Scientist: A phenylalanine sits one residue from the end of our target, osmotically inducible protein C from Listeriaceae, and a nanobody is placed against it.

The target sequence is: MELVKNGKVLELVHPNGNWTLIKEEGFSPVQITVAAVAACSGYVYQTLLEKKRIELNDITIHTDYEQDQESAVHVLTKINVTFTVDLVDKSNQAKAEKAVHLVKDACPVAKSLDPSIEINEIVVFK

The starting nanobody is: QVQLQESGGGLVQAGGSLRLSCATSTHTSSIKFMAWFRQAPGKEREFVAVLLFPSSLTDYANSVKNRFTISRDNAKNTVYLQMNSLKPEDTAVYYCAASSRAVTIGEPESYDNWGQGTQVTVSS

The two are predicted to dock like this:
Amino acid sequence: MELVKNGKVLELVHPNGNWTLIKEEGFSPVQITVAAVAACSGYVYQTLLEKKRIELNDITIHTDYEQDQESAVHVLTKINVTFTVDLVDKSNQAKAEKAVHLVKDACPVAKSLDPSIEINEIVVFK
Amino acid sequence: QVQLQESGGGLVQAGGSLRLSCATSTHTSSIKFMAWFRQAPGKEREFVAVLLFPSSLTDYANSVKNRFTISRDNAKNTVYLQMNSLKPEDTAVYYCAASSRAVTIGEPESYDNWGQGTQVTVSS
């Protein structure tokens, strides 16, 4: 995996198109870290639902985050991951909600971060 | 159960603005969803807006998108609905609703706590 400089911007090299790692034109390094947690959490949640034989019509993931404004480097303090889920069978809603609580312990990206970072996984249904 | 109290309703001319408030009890840290619904005479309650906790995620009915804003004052345990560019079609009783469990957005039966409602009347 390679990052290259293009002008004053770093890009993550990919055959299908480089990723611009700056907020104005792509995502910042902090935002990529948050996106990695959200994506890992999303894959874990979908796997948990599949194992419970809960079918989805659709899943959308919203994520937001907070940084410590008092520290010199503004470390991450909070990451929220919200799954908006459209279930094929709405009778599975209680099971799907219960399953979301298992995501944190099964997500290797989330588990690899500093444990002082508060990570919240929330589900809402359509 | 959590107690919800709406305020801020009233009579306003079309194109005007109102801000509704929904006060919650100070011991309701378990609330995950706060929403506004409205009910016009002879109609069913319809979804207006929802705010999720602890995230900043919001969602709106298409009929109010870009005119209404749901927000929270974290210090006051109060949720607001800022209503701009009001139309006669917005005339209804507005209800605040809450849930500690996952909801289906737009379905009133998903919410387990309700306020008494506040009347909003928009004159042409």
């Amino acid at each position: 995996m390679e990052l290259v400089k293009n002008g004053k911007v770093l890009e993550l090299v990919h055959p299908n198109g480089n990723w611009t790692l700056i907020k104005e034109e792509g995502f910042s390094p902090v935002q990529i870290t948050v996106a990695a947690v959200a994506a890992c959490s999303g894959y874990v949640y979908q796997t948990l639902l599949e194992k419970k034989r809960i079918e989805l019509n659709d899943i959308t993931i919203h994520t937001d985050y907070e940084q410590d404004q008092e520290s010199a480097v503004h470390v991450l303090t909070k990451i929220n991951v919200t799954f908006t889920v459209d279930l094929v069978d709405k009778s599975n809603q209680a099971k799907a909600e219960k399953a979301v609580h298992l995501v944190k312990d099964a997500c290797p990206v989330a588990k690899s971060l500093d444990p002082s970072i508060e990570i919240n996984e929330i589900v809402v249904f359509k | 159960q959590v107690q919800l109290q709406e305020s801020g309703g009233g009579l306003v001319q079309a194109g005007g603005s109102l801000r509704l408030s929904c006060a919650t009890s100070t011991h309701t840290s378990s609330i995950k969803f706060m929403a506004w619904f409205r009910q016009a005479p002879g109609k069913e309650r319809e979804f207006v807006a929802v705010l999720l906790f602890p995230s900043s995620l919001t969602d709106y009915a298409n009929s109010v998108k870009n005119r209404f804003t749901i927000s929270r004052d974290n210090a006051k345990n109060t949720v607001y609905l800022q209503m701009n560019s009001l139309k006669p079609e917005d005339t209804a009783v507005y209800y605040c609703a809450a849930s500690s469990r996952a909801v289906t957005i737009g379905e009133p039966e998903s919410y387990d706590n309700w306020g008494q409602g506040t009347q909003v009347t928009v004159s042409s």

How do they meet?

Colleague: That is target F125, on a strand with I122 and V124. The binder's CDR3 forms backbone hydrogen bonds with it and reaches Q93 and E97 on a target helix. CDR2 lies across the target's strand residues H62, D64, N80 and T82. Numbering is sequential along each chain, with no antibody scheme. Every structure and outcome here is a computed prediction, untested by experiment.

Scientist: What does V103I do in the binder's CDR3?

Colleague: It comes out about level with the start in the prediction. Isoleucine keeps the backbone hydrogen bond to target F125 and reaches target V124, but binder A102 loses touch with target V123. The gain and loss may cancel, and the start remains the working design.

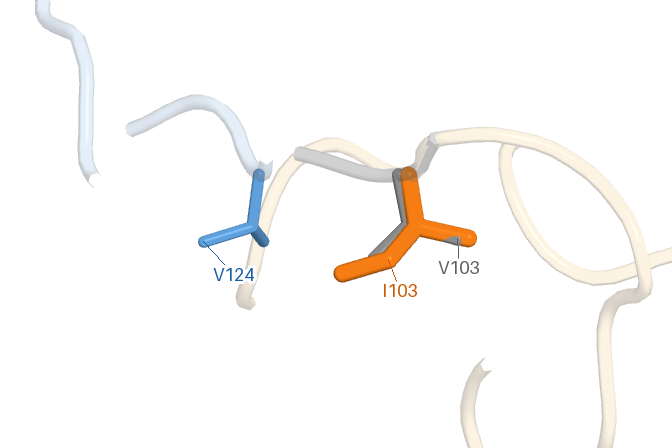
Binder change V103I near target V124, with the old side chain gray, the new one orange and target residues blue. In every panel, a dashed line is a polar contact in that particular model; a bond that most other predictions lack is treated as absent in the text.

Scientist: And R101Y, in the same loop?

Colleague: That falls behind. The arginine only grazes target E97, yet with tyrosine the binder has no reliable predicted placement. So faint a contact hardly explains the result. The arginine stays.

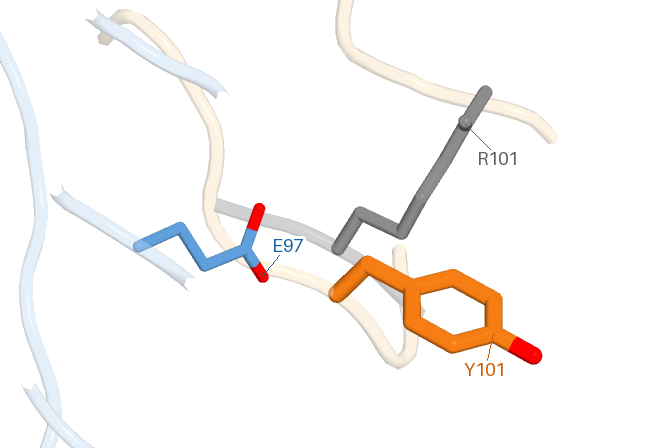
Binder change R101Y with target E97.

Scientist: What about A102R next door?

Colleague: It also comes out behind, and is dropped. The alanine nestles among target E97, V123 and F125, with its backbone hydrogen-bonded to E97. Arginine might seem a good partner for glutamate, but the pose becomes uncertain. Probably the space is too tight for a long side chain.

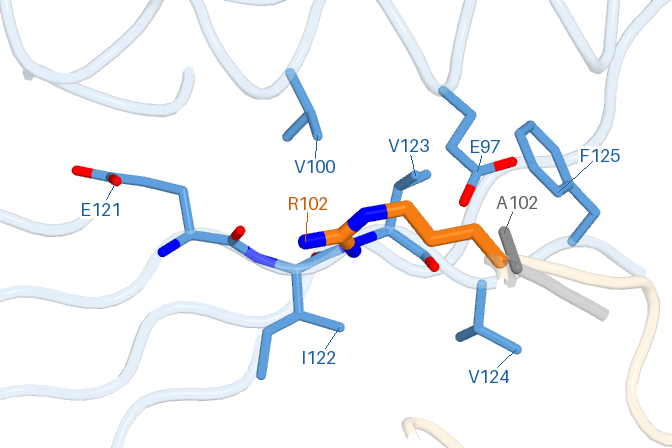
Binder change A102R, laid onto the earlier design's pose, with target E97, V100 and E121 through F125.

Scientist: How does S56T in CDR2 fare together with T104V in CDR3?

Colleague: The pair comes out ahead and enters the working design. Threonine keeps the serine's hydrogen bonds to target D64, rests against that residue and adds a bond to target H62. Binder S55 gains bonds to target D64 and T82 while leaving N80. At binder 104, valine gives up the hydrogen bond to target Q93 but still lies against F125 and K126, where a nonpolar side chain may suit the ring and the lysine's carbon chain. Neither change can be credited alone.

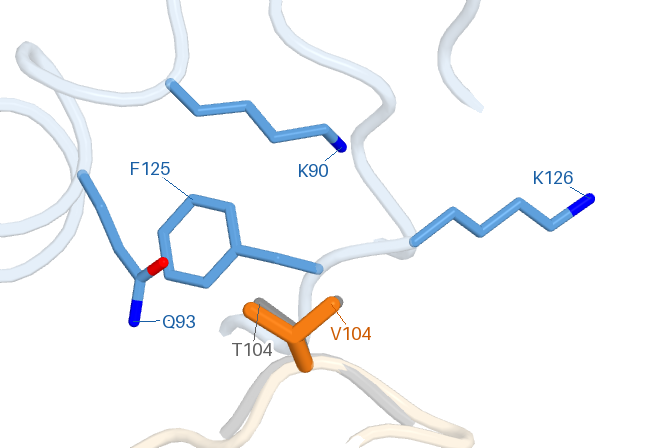
Binder change T104V with target K90, Q93, F125 and K126.

Scientist: What happens with L57W in CDR2?

Colleague: The prediction puts it ahead, so it is carried forward. Leucine touches target H62 and T82. Tryptophan keeps those contacts, extends to V124, hydrogen-bonds to T84 and makes a backbone bond to H62. Its broad ring with a polar NH seems suited to this partly greasy, partly polar surface. The loop's other contacts shift too: binder L52 moves from target V124 to T82 and I122, S55 regains N80, and P54 leaves N120 and I122.

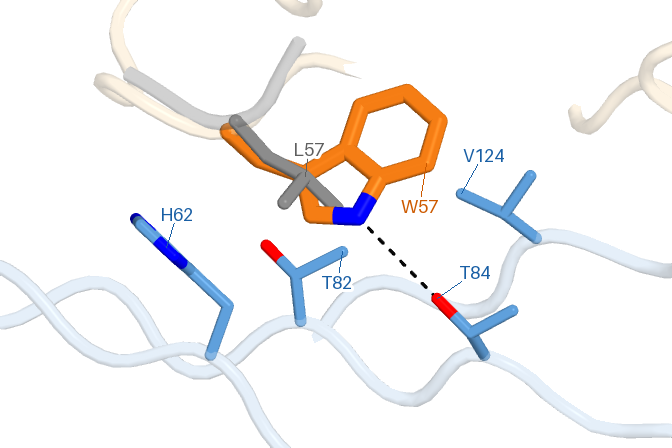
Binder change L57W with target H62, T82, T84 and V124.

Scientist: Suppose V103I is made again, on this background?

Colleague: This time it comes out ahead and joins the working design. As before, isoleucine adds contact with target V124 and keeps the backbone bond to F125, while binder A102 loses target V123. These contacts don't explain the different outcome. Perhaps the extra carbon counts for more now that binder W57 also covers V124.

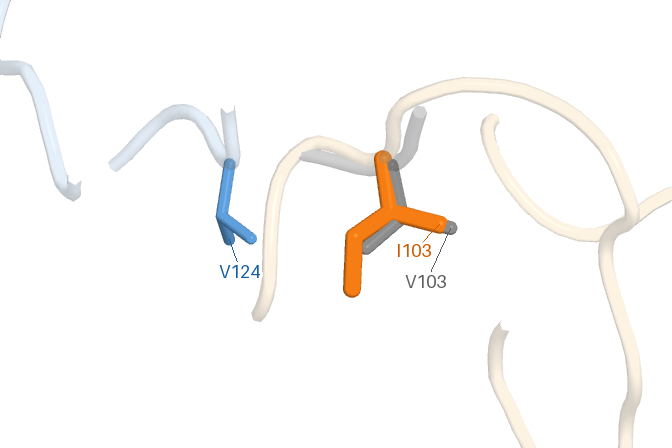
Binder change V103I with target V124.

Scientist: And R101H in CDR3?

Colleague: It neither gains nor loses appreciably, so the working design keeps arginine. Histidine has no lasting contact with the target, which suggests that arginine's brush with target E97 contributes little. Lost positive charge is therefore a poor explanation for the tyrosine result.

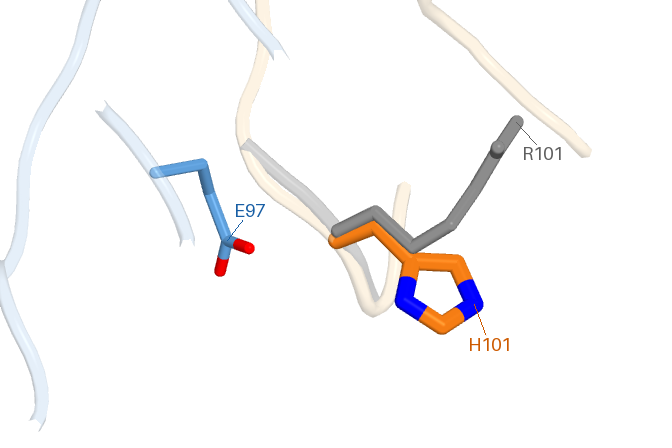
Binder change R101H with target E97.

Scientist: Where does I105R, further along CDR3, land?

Colleague: Far behind, and it is not kept. The backbone hydrogen bond to target F125 survives, but the isoleucine's contact with target V124 disappears. A charged side chain is probably a poor cover for that valine, and backbone pairing does not appear to be enough.

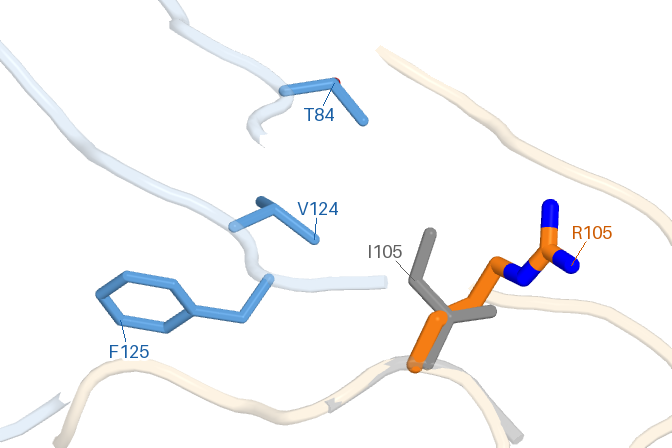
Binder change I105R with target T84, V124 and F125.

Scientist: What about F33M in CDR1 with P54Y in CDR2?

Colleague: Together they come out behind, and both are dropped. The phenylalanine rests on target I122 and V124, whereas methionine only skims V124. At binder 54, proline's faint contact with target K78 and N80 gives way to a backbone hydrogen bond to N80. Binder D59 gains a salt bridge to target K126, but binder A102 loses its hold on E97 and F125. Thinner hydrophobic cover may be the cost, though the trial cannot separate the changes.

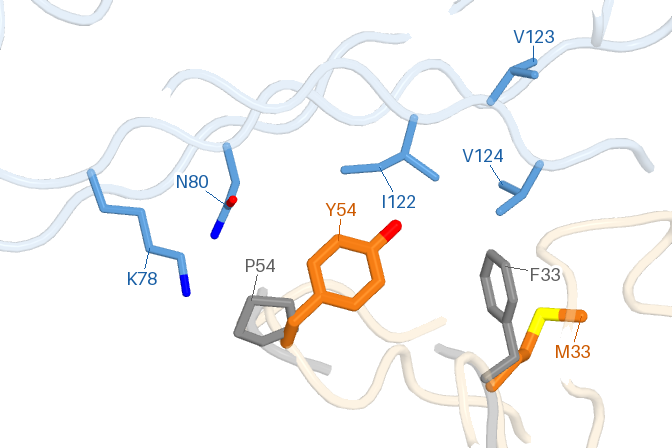
Binder changes P54Y and F33M with target K78, N80, I122, V123 and V124.

Scientist: How does W57R in CDR2 compare?

Colleague: It comes out far behind in the prediction. Tryptophan spans target H62, T82, T84 and V124, and with arginine the binder has no dependable pose. Arginine can donate hydrogen bonds, but it likely cannot replace the ring's broad nonpolar face. Tryptophan stays.

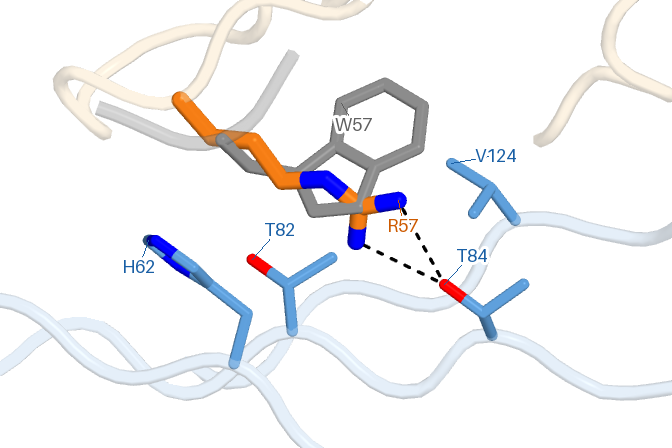
Binder change W57R with target H62, T82, T84 and V124.

Scientist: And W57Q, which carries no charge?

Colleague: Far behind as well, and set aside. The binder's placement is again uncertain, so charge cannot be the whole story. Leucine supports a pose here, tryptophan improves on it, and both polar replacements lose it. I infer that the patch around target H62 and T82 needs hydrophobic bulk.

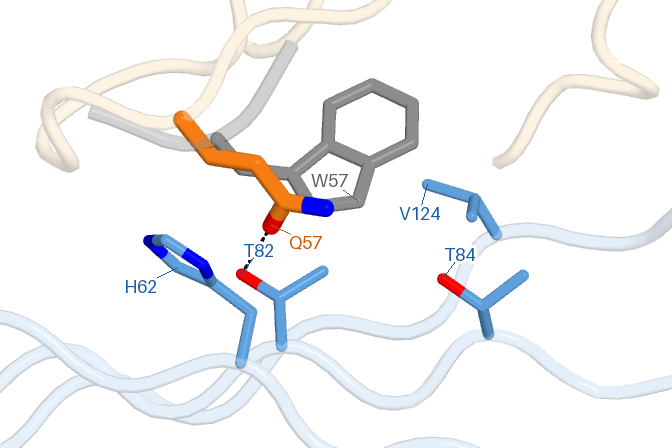
Binder change W57Q with target H62, T82, T84 and V124.

Scientist: What does F33I in CDR1 do alongside V104R in CDR3?

Colleague: That pair trails the working design by a wide margin and is discarded. Isoleucine loses the phenylalanine's contact with target I122 and scarcely reaches V124. Arginine keeps the valine's contact with target F125, touches K126 and hydrogen-bonds to Q93, but it presses against target K90, another positive charge. Binder I103 also loses V124, among other shifts. Repulsion and poorer hydrophobic cover could each contribute.

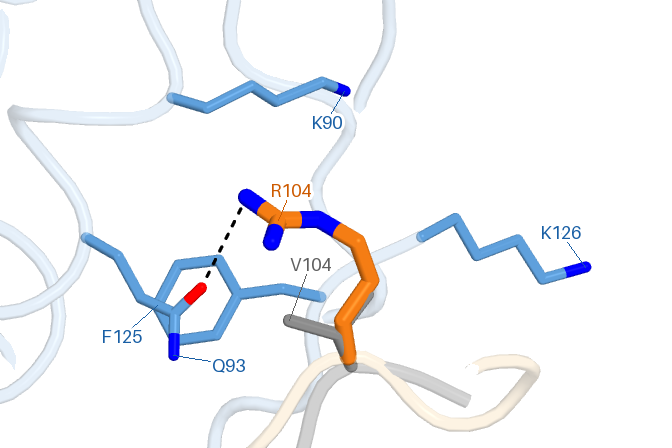
Binder change V104R with target K90, Q93, F125 and K126.

Scientist: And L52W in CDR2 with V104I in CDR3?

Colleague: They come out far behind, and neither is retained. Leucine touches target I122, while tryptophan spreads over N80, T82 and N120 too. At binder 104, isoleucine adds target Q93 to the F125 contact. However, binder W57 loses its hydrogen bond to target T84. The added bulk may push W57 out of place, though either change could be responsible. More contact does not guarantee a better fit.

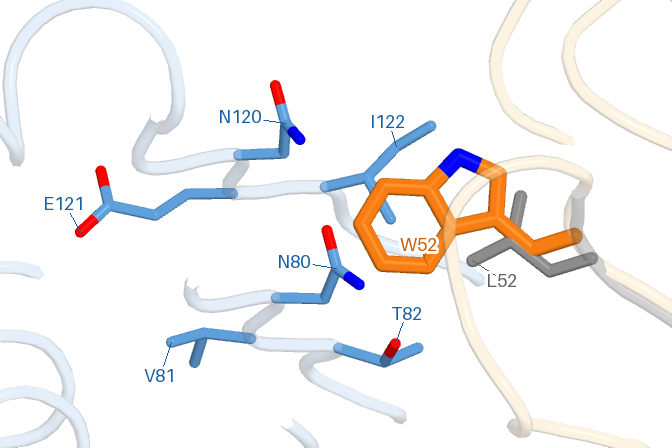
Binder change L52W with target N80, V81, T82, N120, E121 and I122.

Scientist: What if S55D in CDR2 is combined with I105R?

Colleague: The prediction places that far behind, so the working design stands. The serine's hydrogen bond to target D64 and the isoleucine's contact with V124 give way to an unreliable pose. Aspartate beside D64 would bring negative charges together, but I105R is very costly by itself, so the aspartate's share is unclear.

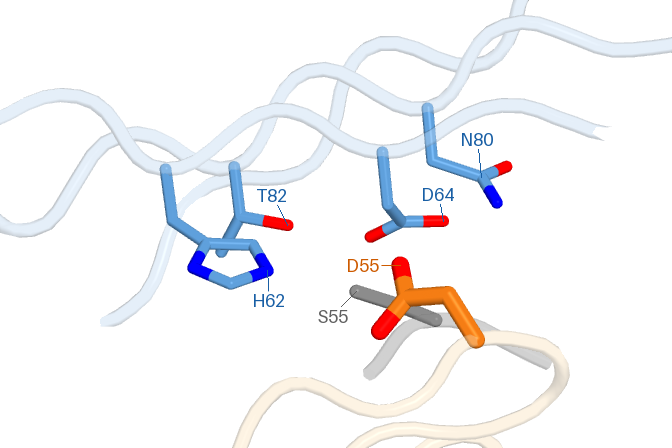
Binder change S55D, laid onto the earlier design's pose, with target H62, D64, N80 and T82.

Scientist: How about P54Q with T58R, both in CDR2?

Colleague: These come out ahead and pass into the working design. Where proline only brushes target K78 and N80, glutamine makes a backbone hydrogen bond to N80. Replacing proline frees a backbone NH and loosens the loop, which may allow this. Neither threonine nor arginine at binder 58 keeps up a target contact. Binder S55 loses contact with N80, and A102 loses its backbone bond to target E97. The new N80 bond is a plausible help, but it also appears with P54Y in a pair that falls behind, and T58R may act indirectly.

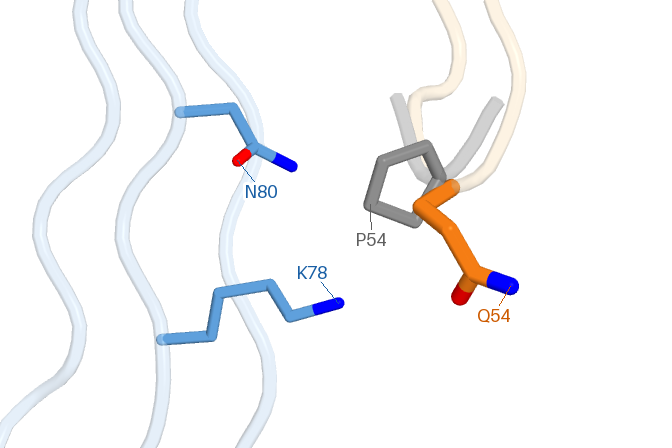
Binder change P54Q with target K78 and N80.

Scientist: And T28I in CDR1 with S55G in CDR2?

Colleague: The result is roughly a tie, so they are not adopted. Binder position 28 has no sustained target contact with either side chain. Glycine gives up the serine's hydrogen bond to target D64 and only skims D64 and N80, while binder I105 gains contact with target F125. The serine's bond seems dispensable, at least in this combination.

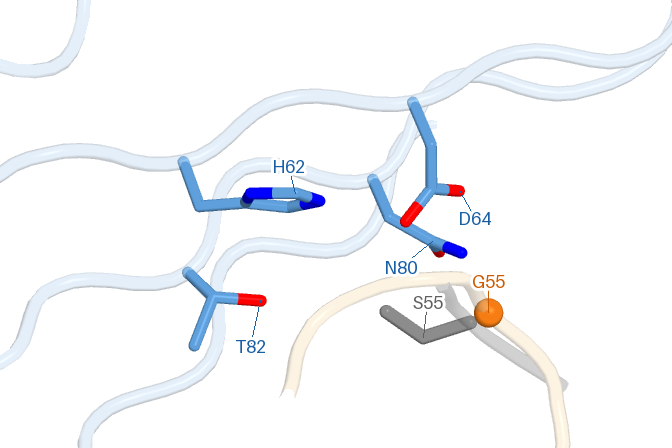
Binder change S55G with target H62, D64, N80 and T82.

Scientist: Which design is best overall?

Colleague: The one carrying P54Q, S56T, L57W, T58R, V103I and T104V. It comes out far ahead of the start in the prediction, and its interface is modelled with confidence.

Its sequence is: QVQLQESGGGLVQAGGSLRLSCATSTHTSSIKFMAWFRQAPGKEREFVAVLLFQSTWRDYANSVKNRFTISRDNAKNTVYLQMNSLKPEDTAVYYCAASSRAIVIGEPESYDNWGQGTQVTVSS

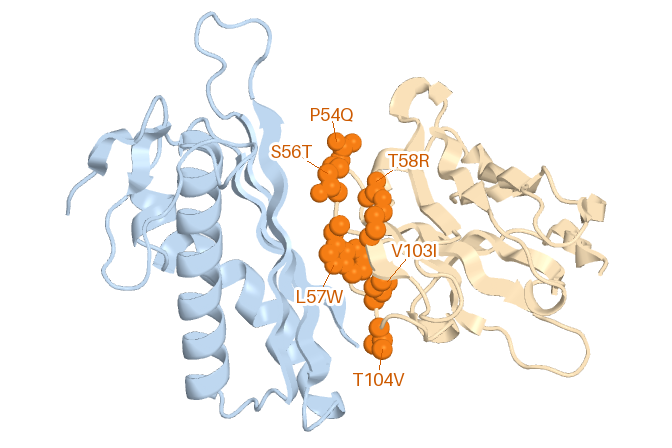
The whole final complex, with the target pale blue, the binder pale orange and the side chains that differ from the start as orange spheres.

Scientist: So what does this target want from a binder?

Colleague: The predictions favor hydrophobic cover around target V124, supplied by binder F33, W57, I103 and I105, with the backbones of the two isoleucines hydrogen-bonded to target F125. Binder 57 does best with tryptophan, which also engages target H62, T82 and T84. Binder 102 appears to need a small side chain beside target E97.

With less certainty, because the evidence comes from paired changes, they favor threonine at binder 56 for target H62 and D64, and a backbone at 54 that can bond to target N80. The same caution applies to valine at binder 104 against target F125, leucine at 52 against target I122, and the aromatic ring at 33.

They weigh against arginine or glutamine at binder 57, arginine at 102 or 105, and tyrosine at 101. Extra bulk at binder 52 and like charges near target K90 or D64 are also suspect, though none is tried alone.